A binder for this site on 8-oxo-dGTP diphosphatase, an enzyme from the bacterial candidate phyla, faces a mixed chemical problem. Hydrophobic side chains lie among charged groups and exposed loop backbone, and any polar group that is buried must be repaid for the water it loses.

Target sequence: MSGVINVYKAGGILIKDGKFLVTRSNGKDIFYAPGGRIEQGEDSESALVRELEEELSIRVKKEHLKPFGTFFHPGAGEEHLTIKMDVFLVEAWEGEIAPGNEIEEFLWISSSPPSNIKIGSIFGEEVLPRLKASGLIE

Starting nanobody: QLQLVESGGGLVQAGGSMRLSCAASGSISFDVMGWHRQAPGKQRELVAAIDDEFTYLDDSVKGRFTISRDNTKNTVYLQMNSLKVEDTAVYYCARYDLTEDGKWYWGQGTQVTVSS

Backbone model:
């Protein structure tokens, strides 16, 4: 039995008109919730605020982040890697959403995305069903 | 695009030591870096990995191998001590894509041959 490498991330749920926001980075084919790796010296809320400004050009106050849950996923099927993601509902933001340099595309999707859209495993398997059950998205 | 180039492999007698190096063409800070190996007739397996705060070593090499990195040189190292014939393999430096659906990206590999 060997140790486990943990990759710590924070992710944000932005909802508009019953749909949630996903982004796709340059050169990738999978859409993820906005967010990213929690850096040394950050808590998950600070990491998410930083990532939302970098990726979407919006400013969010920590008071508008509502804890949604913490989710775990094996990294790429590798039993020695675990993704731990703290997920927040982003209740308000300032500014217009505009993709940062690393973001090629963003989409507003329902809980039933088109079949040609790949969604990251944590959001697709854990977060989306909960959002649909709660009535927050269509 | 980050390139990974391994060096330091070769022929060594059992019980000996060898140090592998992996030069990255760009920053590896905040990346999960690792070493995989593929012995003849076997599947590629993760041997060691390193993150900012943790290291991982497979049970088969624990106590004999050490992984380290120098972020200022964008280099990852695998120090292999007390080598055994079963350590014979091609060793690949690897970087893990930091998404939950990510994968390892490997270099070209360096041959390590341990003779009895």
């Amino acid at each position: 039995m060997s140790g486990v490498i943990n990759v710590y991330k924070a992710g944000g749920i932005l909802i508009k008109d019953g749909k949630f926001l996903v982004t796709r980075s340059n050169g990738k084919d999978i859409f993820y919730a906005p967010g990213g790796r929690i850096e040394q010296g950050e808590d998950s809320e600070s990491a998410l605020v930083r990532e939302l400004e970098e990726e979407l050009s919006i400013r969010v106050k920590k008071e508008h982040l509502k804890p949604f849950g913490t989710f775990f996923h094996p990294g790429a099927g590798e039993e020695h890697l675990t993704i731990k993601m703290d997920v927040f509902l982003v209740e308000a933001w300032e500014g217009e959403i505009a993709p940062g340099n690393e973001i090629e595309e963003f989409l507003w999707i329902s809980s039933s995305p088109p079949s040609n859209i790949k969604i990251g495993s944590i959001f697709g398997e854990e977060v989306l069903p909960r959002l649909k059950a709660s009535g927050l998205i269509e | 695009q980050l390139q990974l180039v391994e060096s330091g492999g070769g022929l060594v007698q059992a019980g000996g030591s060898m140090r592998l190096s992996c030069a990255a063409s760009g920053s590896i800070s905040f990346d999960v870096m690792g070493w995989h190996r593929q012995a003849p007739g076997k599947q590629r397996e993760l041997v060691a990995a390193i993150d900012d705060e943790f290291t991982y070593l497979d049970d088969s090499v624990k106590g004999r191998f050490t992984i380290s990195r120098d972020n200022t040189k964008n280099t990852v190292y695998l120090q292999m001590n007390s080598l055994k014939v079963e350590d014979t393999a091609v060793y690949y430096c690897a970087r893990y894509d930091l998404t939950e659906d990510g994968k390892w990206y490997w270099g070209q590999g360096t041959q390590v041959t341990v003779s009895s």

The structures and outcomes that follow are all model predictions, untested by experiment. Residues are numbered sequentially along each chain, not by an antibody scheme, and belong to the binder unless marked as the target's. Each variant is built on, and compared with, the best design so far, the incumbent.

We begin with A49→G/D101→T. A49 in CDR2 grazes target I5, while D101 in CDR3 rests against target G120 and S121 and hydrogen-bonds to that serine. The predicted interaction loses strength against the starting design. No reliable binding geometry emerges. Threonine may be a poor substitute for the carboxylate, but either mutation could be responsible.

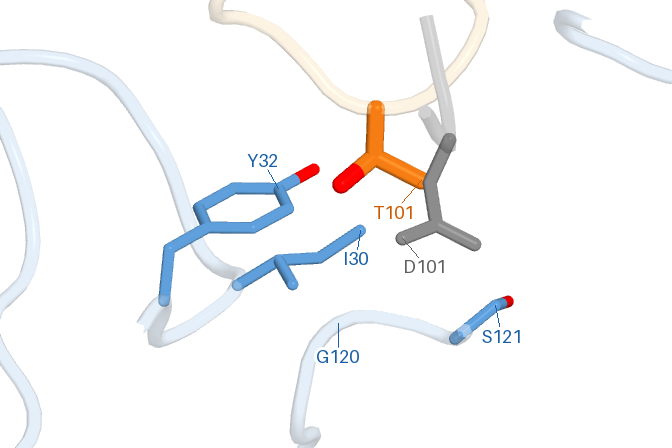
D101→T overlaid on the earlier pose, with the old side chain gray, the new one orange, and target I30, Y32, G120 and S121 blue. In every panel, a dashed line is a polar contact in that particular model; only those that persist from model to model count as bonds in the text.

Y56→K replaces a CDR2 tyrosine that covers target G3, I5 and H80 and hydrogen-bonds to the histidine. The modelled complex appears less stable than the incumbent. Lysine's contacts are uncertain, but a flexible, charged chain probably covers this patch poorly.

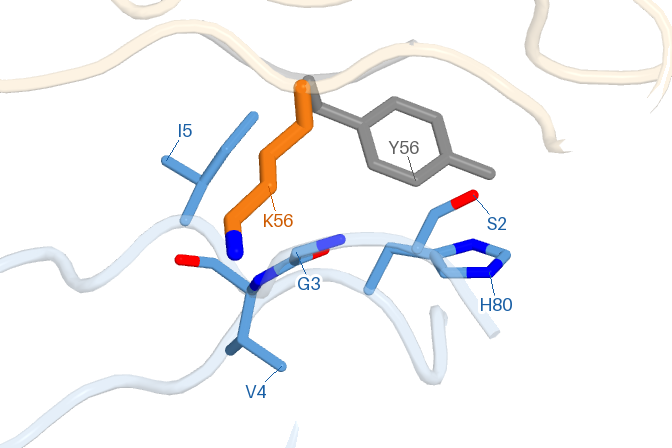
Y56→K overlaid on the earlier pose, near target G3, I5 and H80.

Y56→V/G102→R removes the same tyrosine along with a CDR3 glycine that brushes target A76. With both in place, the target is predicted to be engaged less well. The binder cannot be placed reliably; valine may be too short, arginine too bulky, or both.

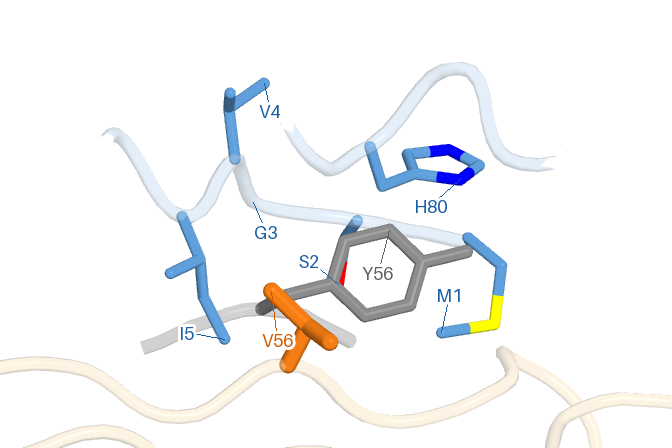
Y56→V beside target G3, V4, I5 and H80.

Y96→R alters a CDR3 residue that lies against target G75, A76 and L81 and hydrogen-bonds to the alanine's backbone. The computed outcome is a loss of engagement. With no dependable structure, we can only infer that arginine's charge suits this largely nonpolar surface less than the ring does.

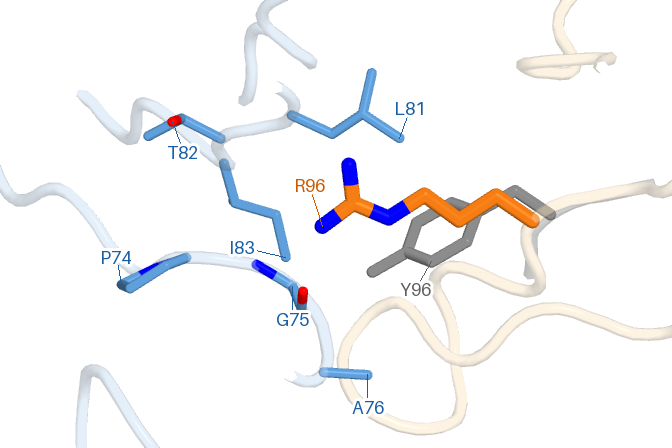
Y96→R among target G75, A76, L81 and I83.

In F30→T/E100→Y, the CDR1 phenylalanine uses its backbone to hydrogen-bond with target R37. E100, in CDR3, sits among target Y32, H73, I83, S121 and I122, hydrogen-bonding to the backbone of the last. For predicted binding, the pair is harmful. The new contacts are unresolved, and the two effects cannot be separated.

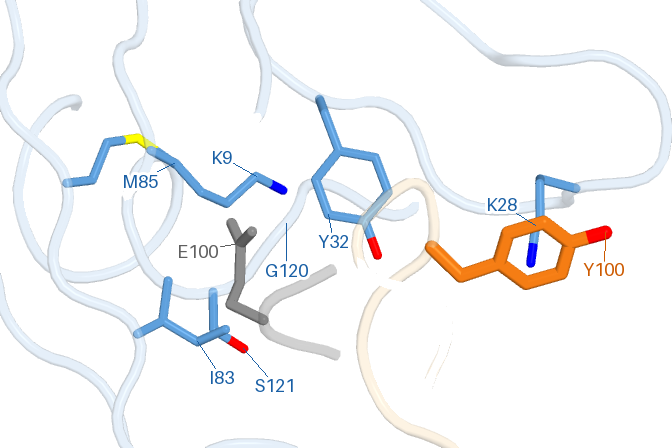
E100→Y overlaid on the earlier pose, near target Y32, I83 and S121.

E100→G removes that glutamate side chain, with its bond to target I122, and changes nothing else. The modelled interaction is undermined. No trustworthy arrangement results, which suggests that the glutamate helps anchor CDR3, although glycine may also loosen the loop.

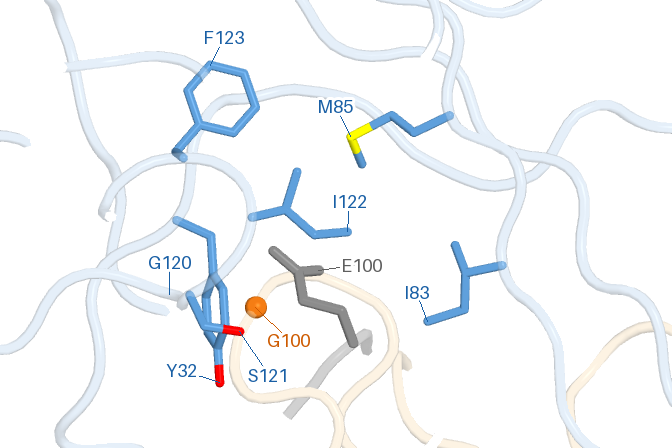
E100→G beside target Y32, S121, I122 and F123.

F54→A trims a CDR2 phenylalanine that has no consistent contact with the target. The predicted interaction gains greatly in strength, and this variant becomes the incumbent. Alanine only skims target I5. Elsewhere, L46 meets target E78 and L98 meets target R37, while T99 loses its hydrogen bond to target Y32. Alanine's own contact hardly explains so large a gain; perhaps the ring hinders the seating of the surrounding surface.

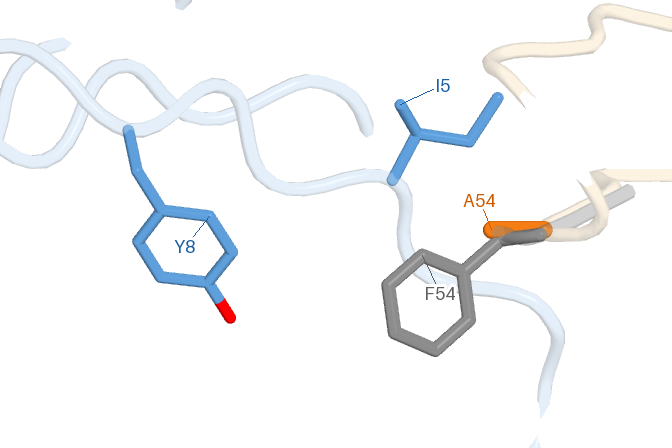
F54→A near target I5 and Y8.

L98→Y/D101→H changes CDR3 on this new background. L98 touches target V7 and R37, and its backbone bonds to target K9. D101 contacts target I30, G120 and S121 and hydrogen-bonds to target Y32 and S121. Carrying both mutations, the modelled complex appears far less stable. Its geometry is uncertain, but two larger rings could crowd the loop and disrupt the polar bonds that aspartate supplies.

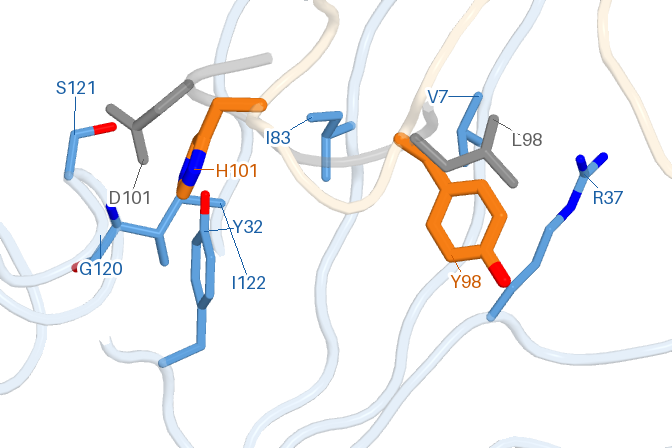
L98→Y/D101→H with target V7, Y32, R37, G120 and S121.

F30→W/Y56→H replaces the phenylalanine whose backbone holds target R37 and the tyrosine over target G3, I5 and H80. The target is expected to be engaged less well than by the incumbent. W30 keeps the backbone bond and reaches target E39, while H56 touches target I5 and H80 and bonds to the backbone of target G3. However, D101 loses its contact with target I30 and its bond to target Y32, so local gains may be outweighed by losses farther away.

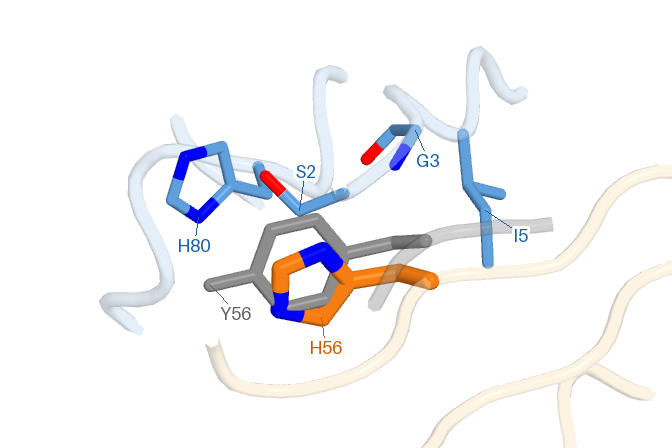
Y56→H beside target S2, G3, I5 and H80.

T99→F enlarges a CDR3 threonine that leans on target Y32. The predicted outcome is a loss. Phenylalanine touches target K28 as well as Y32, and Y56, Y96 and E100 gain hydrogen bonds. Yet Y96 gives up packing against target A76 and I83, and E100 loses its backbone bond to target H73. Accommodating the ring here seems to displace its neighbours.

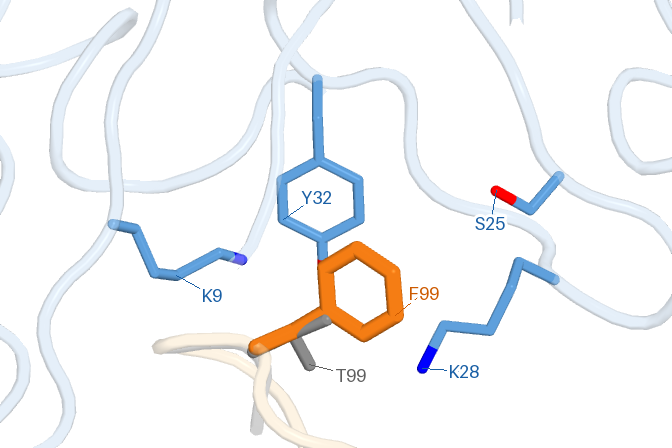
T99→F with target K9, S25, K28 and Y32.

E100→F replaces the glutamate, now lodged against target Y32, H73, S121 and I122 and hydrogen-bonded to the histidine and isoleucine. For computed binding, this is very harmful. No credible placement is found. A phenyl ring cannot take over the carboxylate's bond to the target backbone and is probably too large for the space.

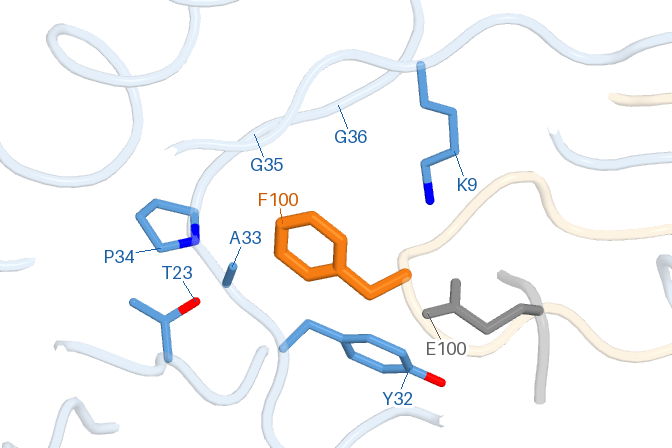
E100→F overlaid on the earlier pose, near target K9, Y32, A33 and P34.

F30→G/Y56→I returns to the backbone partner of target R37 and the ring covering target G3, I5 and H80. The predicted interaction is reinforced, and both mutations join F54→A in the incumbent. G30 preserves the backbone bond, which needs no side chain. I56 covers the same patch plus target M1 and V4, while V32 meets target I5, L46 meets target M1, and L57 pairs backbones with target S2. A branched hydrophobe longer than valine may fit the target's N-terminal segment well, though neither mutation is tested alone.

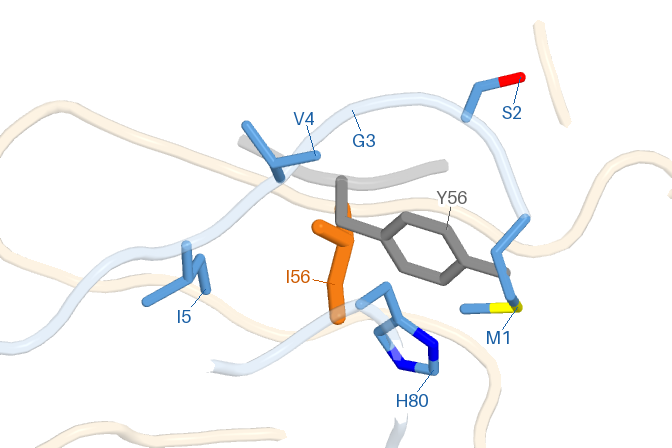
Y56→I beside target M1, G3, V4, I5 and H80.

T99→F is now made in this background, where threonine both touches and hydrogen-bonds to target Y32. The modelled interaction gains strength, and the mutation is carried forward. The ring again lies against target K28 and Y32, but this time nothing is lost elsewhere, and W104 gains contact with target E78. The same mutation thus has opposite effects in two backgrounds, possibly because the changes at 30 and 56 let CDR3 seat differently.

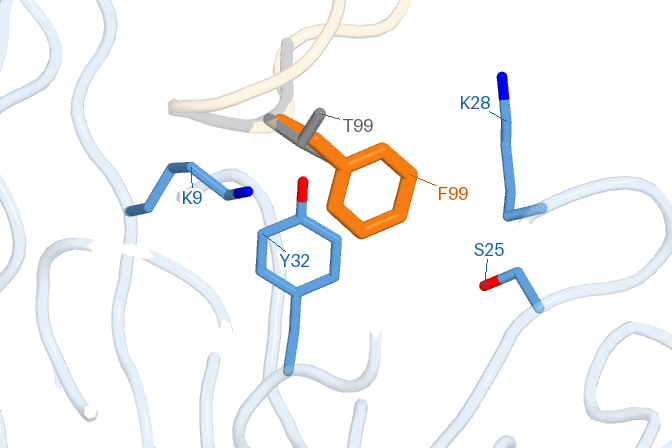
T99→F near target K9, S25, K28 and Y32.

L57→Y/W104→D alters the CDR2 leucine paired with the backbone of target S2, and a CDR3 tryptophan that spans target A76, E78 and L81 and hydrogen-bonds to the glutamate. The predicted complex appears far less stable. Y57 only grazes target M1 and S2, D104 makes no lasting contact, and D58 and D59 lose contacts with the target's N-terminus. Aspartate lacks tryptophan's broad surface and may be repelled by target E78, although the tyrosine may share the blame.

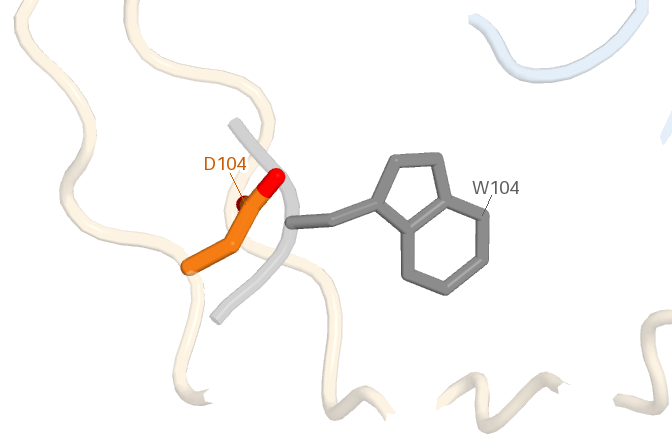
W104→D with the old binder overlaid on the new pose, where no target residue is near enough to draw.

L57→Y/E100→Y combines the same change opposite target S2 with replacement of the glutamate held by target Y32, H73 and I122. In the model, the target is engaged far worse. Y57 retains the backbone pairing, while Y100 shifts to target I30 and K118 and pairs backbones with target S121. D31 gains a salt bridge to target K28, but D97 loses its own, and L98 loses its bond to target K9. This looks like a rearrangement of CDR3, consistent with the other replacements of E100.

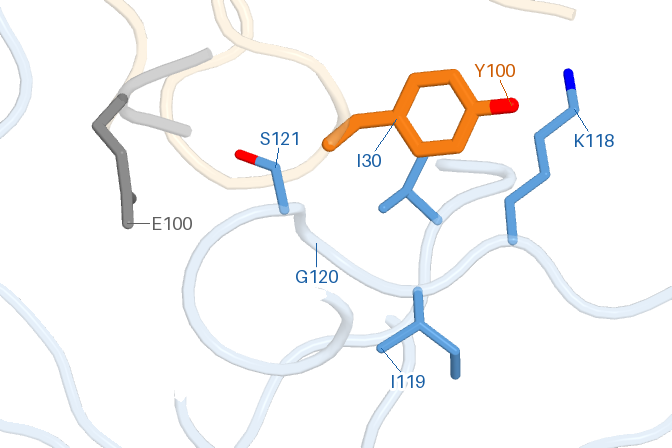
E100→Y with the old binder overlaid on the new pose, near target I30, K118 and S121.

Y96→F removes only the hydroxyl from the ring lying against target G75, A76, L81 and I83. The computed outcome is a large loss. Phenylalanine keeps those contacts and adds target V7, and L98 and E100 find extra contacts. However, D51 loses its salt bridge to target R37, and E100 loses its packing with target Y32 and its bond to target H73. Local contacts do not explain the result, since Y96 shows no hydrogen bond to the target in the incumbent. Its hydroxyl may instead help shape the loop.

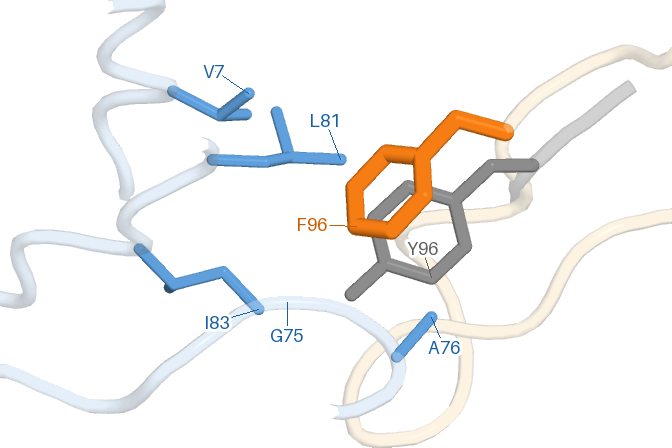
Y96→F among target V7, G75, A76, L81 and I83.

The best design overall carries F30→G/F54→A/Y56→I/T99→F. Its interface is modelled with confidence, and it is predicted to bind far better than the start.

Final sequence: QLQLVESGGGLVQAGGSMRLSCAASGSISGDVMGWHRQAPGKQRELVAAIDDEATILDDSVKGRFTISRDNTKNTVYLQMNSLKVEDTAVYYCARYDLFEDGKWYWGQGTQVTVSS

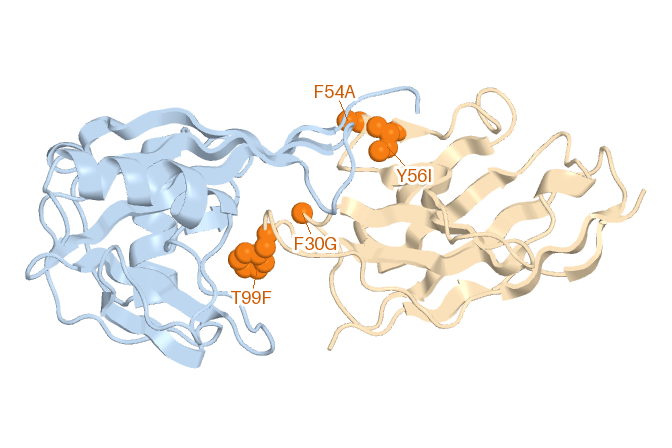
The final complex, with the target pale blue, the binder pale orange, and side chains that differ from the start as orange spheres.

The predictions favor a CDR3 that pairs polar anchors with aromatic cover. Keep glutamate at 100 for the backbone of target I122, and tyrosine, hydroxyl included, at 96 against target A76 and L81. Aspartate at 101, leucine at 98 and tryptophan at 104 also look worth keeping, though that evidence comes from paired mutations. D51 and D97 supply salt bridges to target R37 and K28.

In CDR2, the predictions favor small alanine over phenylalanine at 54, and isoleucine at 56 along the target's N-terminal segment, accompanied by glycine at CDR1 position 30, where the backbone makes the contact. Phenylalanine at 99 helps only with that pair present. They disfavor positive charge at 56 or 96 and either a ring or glycine at 100, and they caution against buying a local contact at the cost of established ones elsewhere.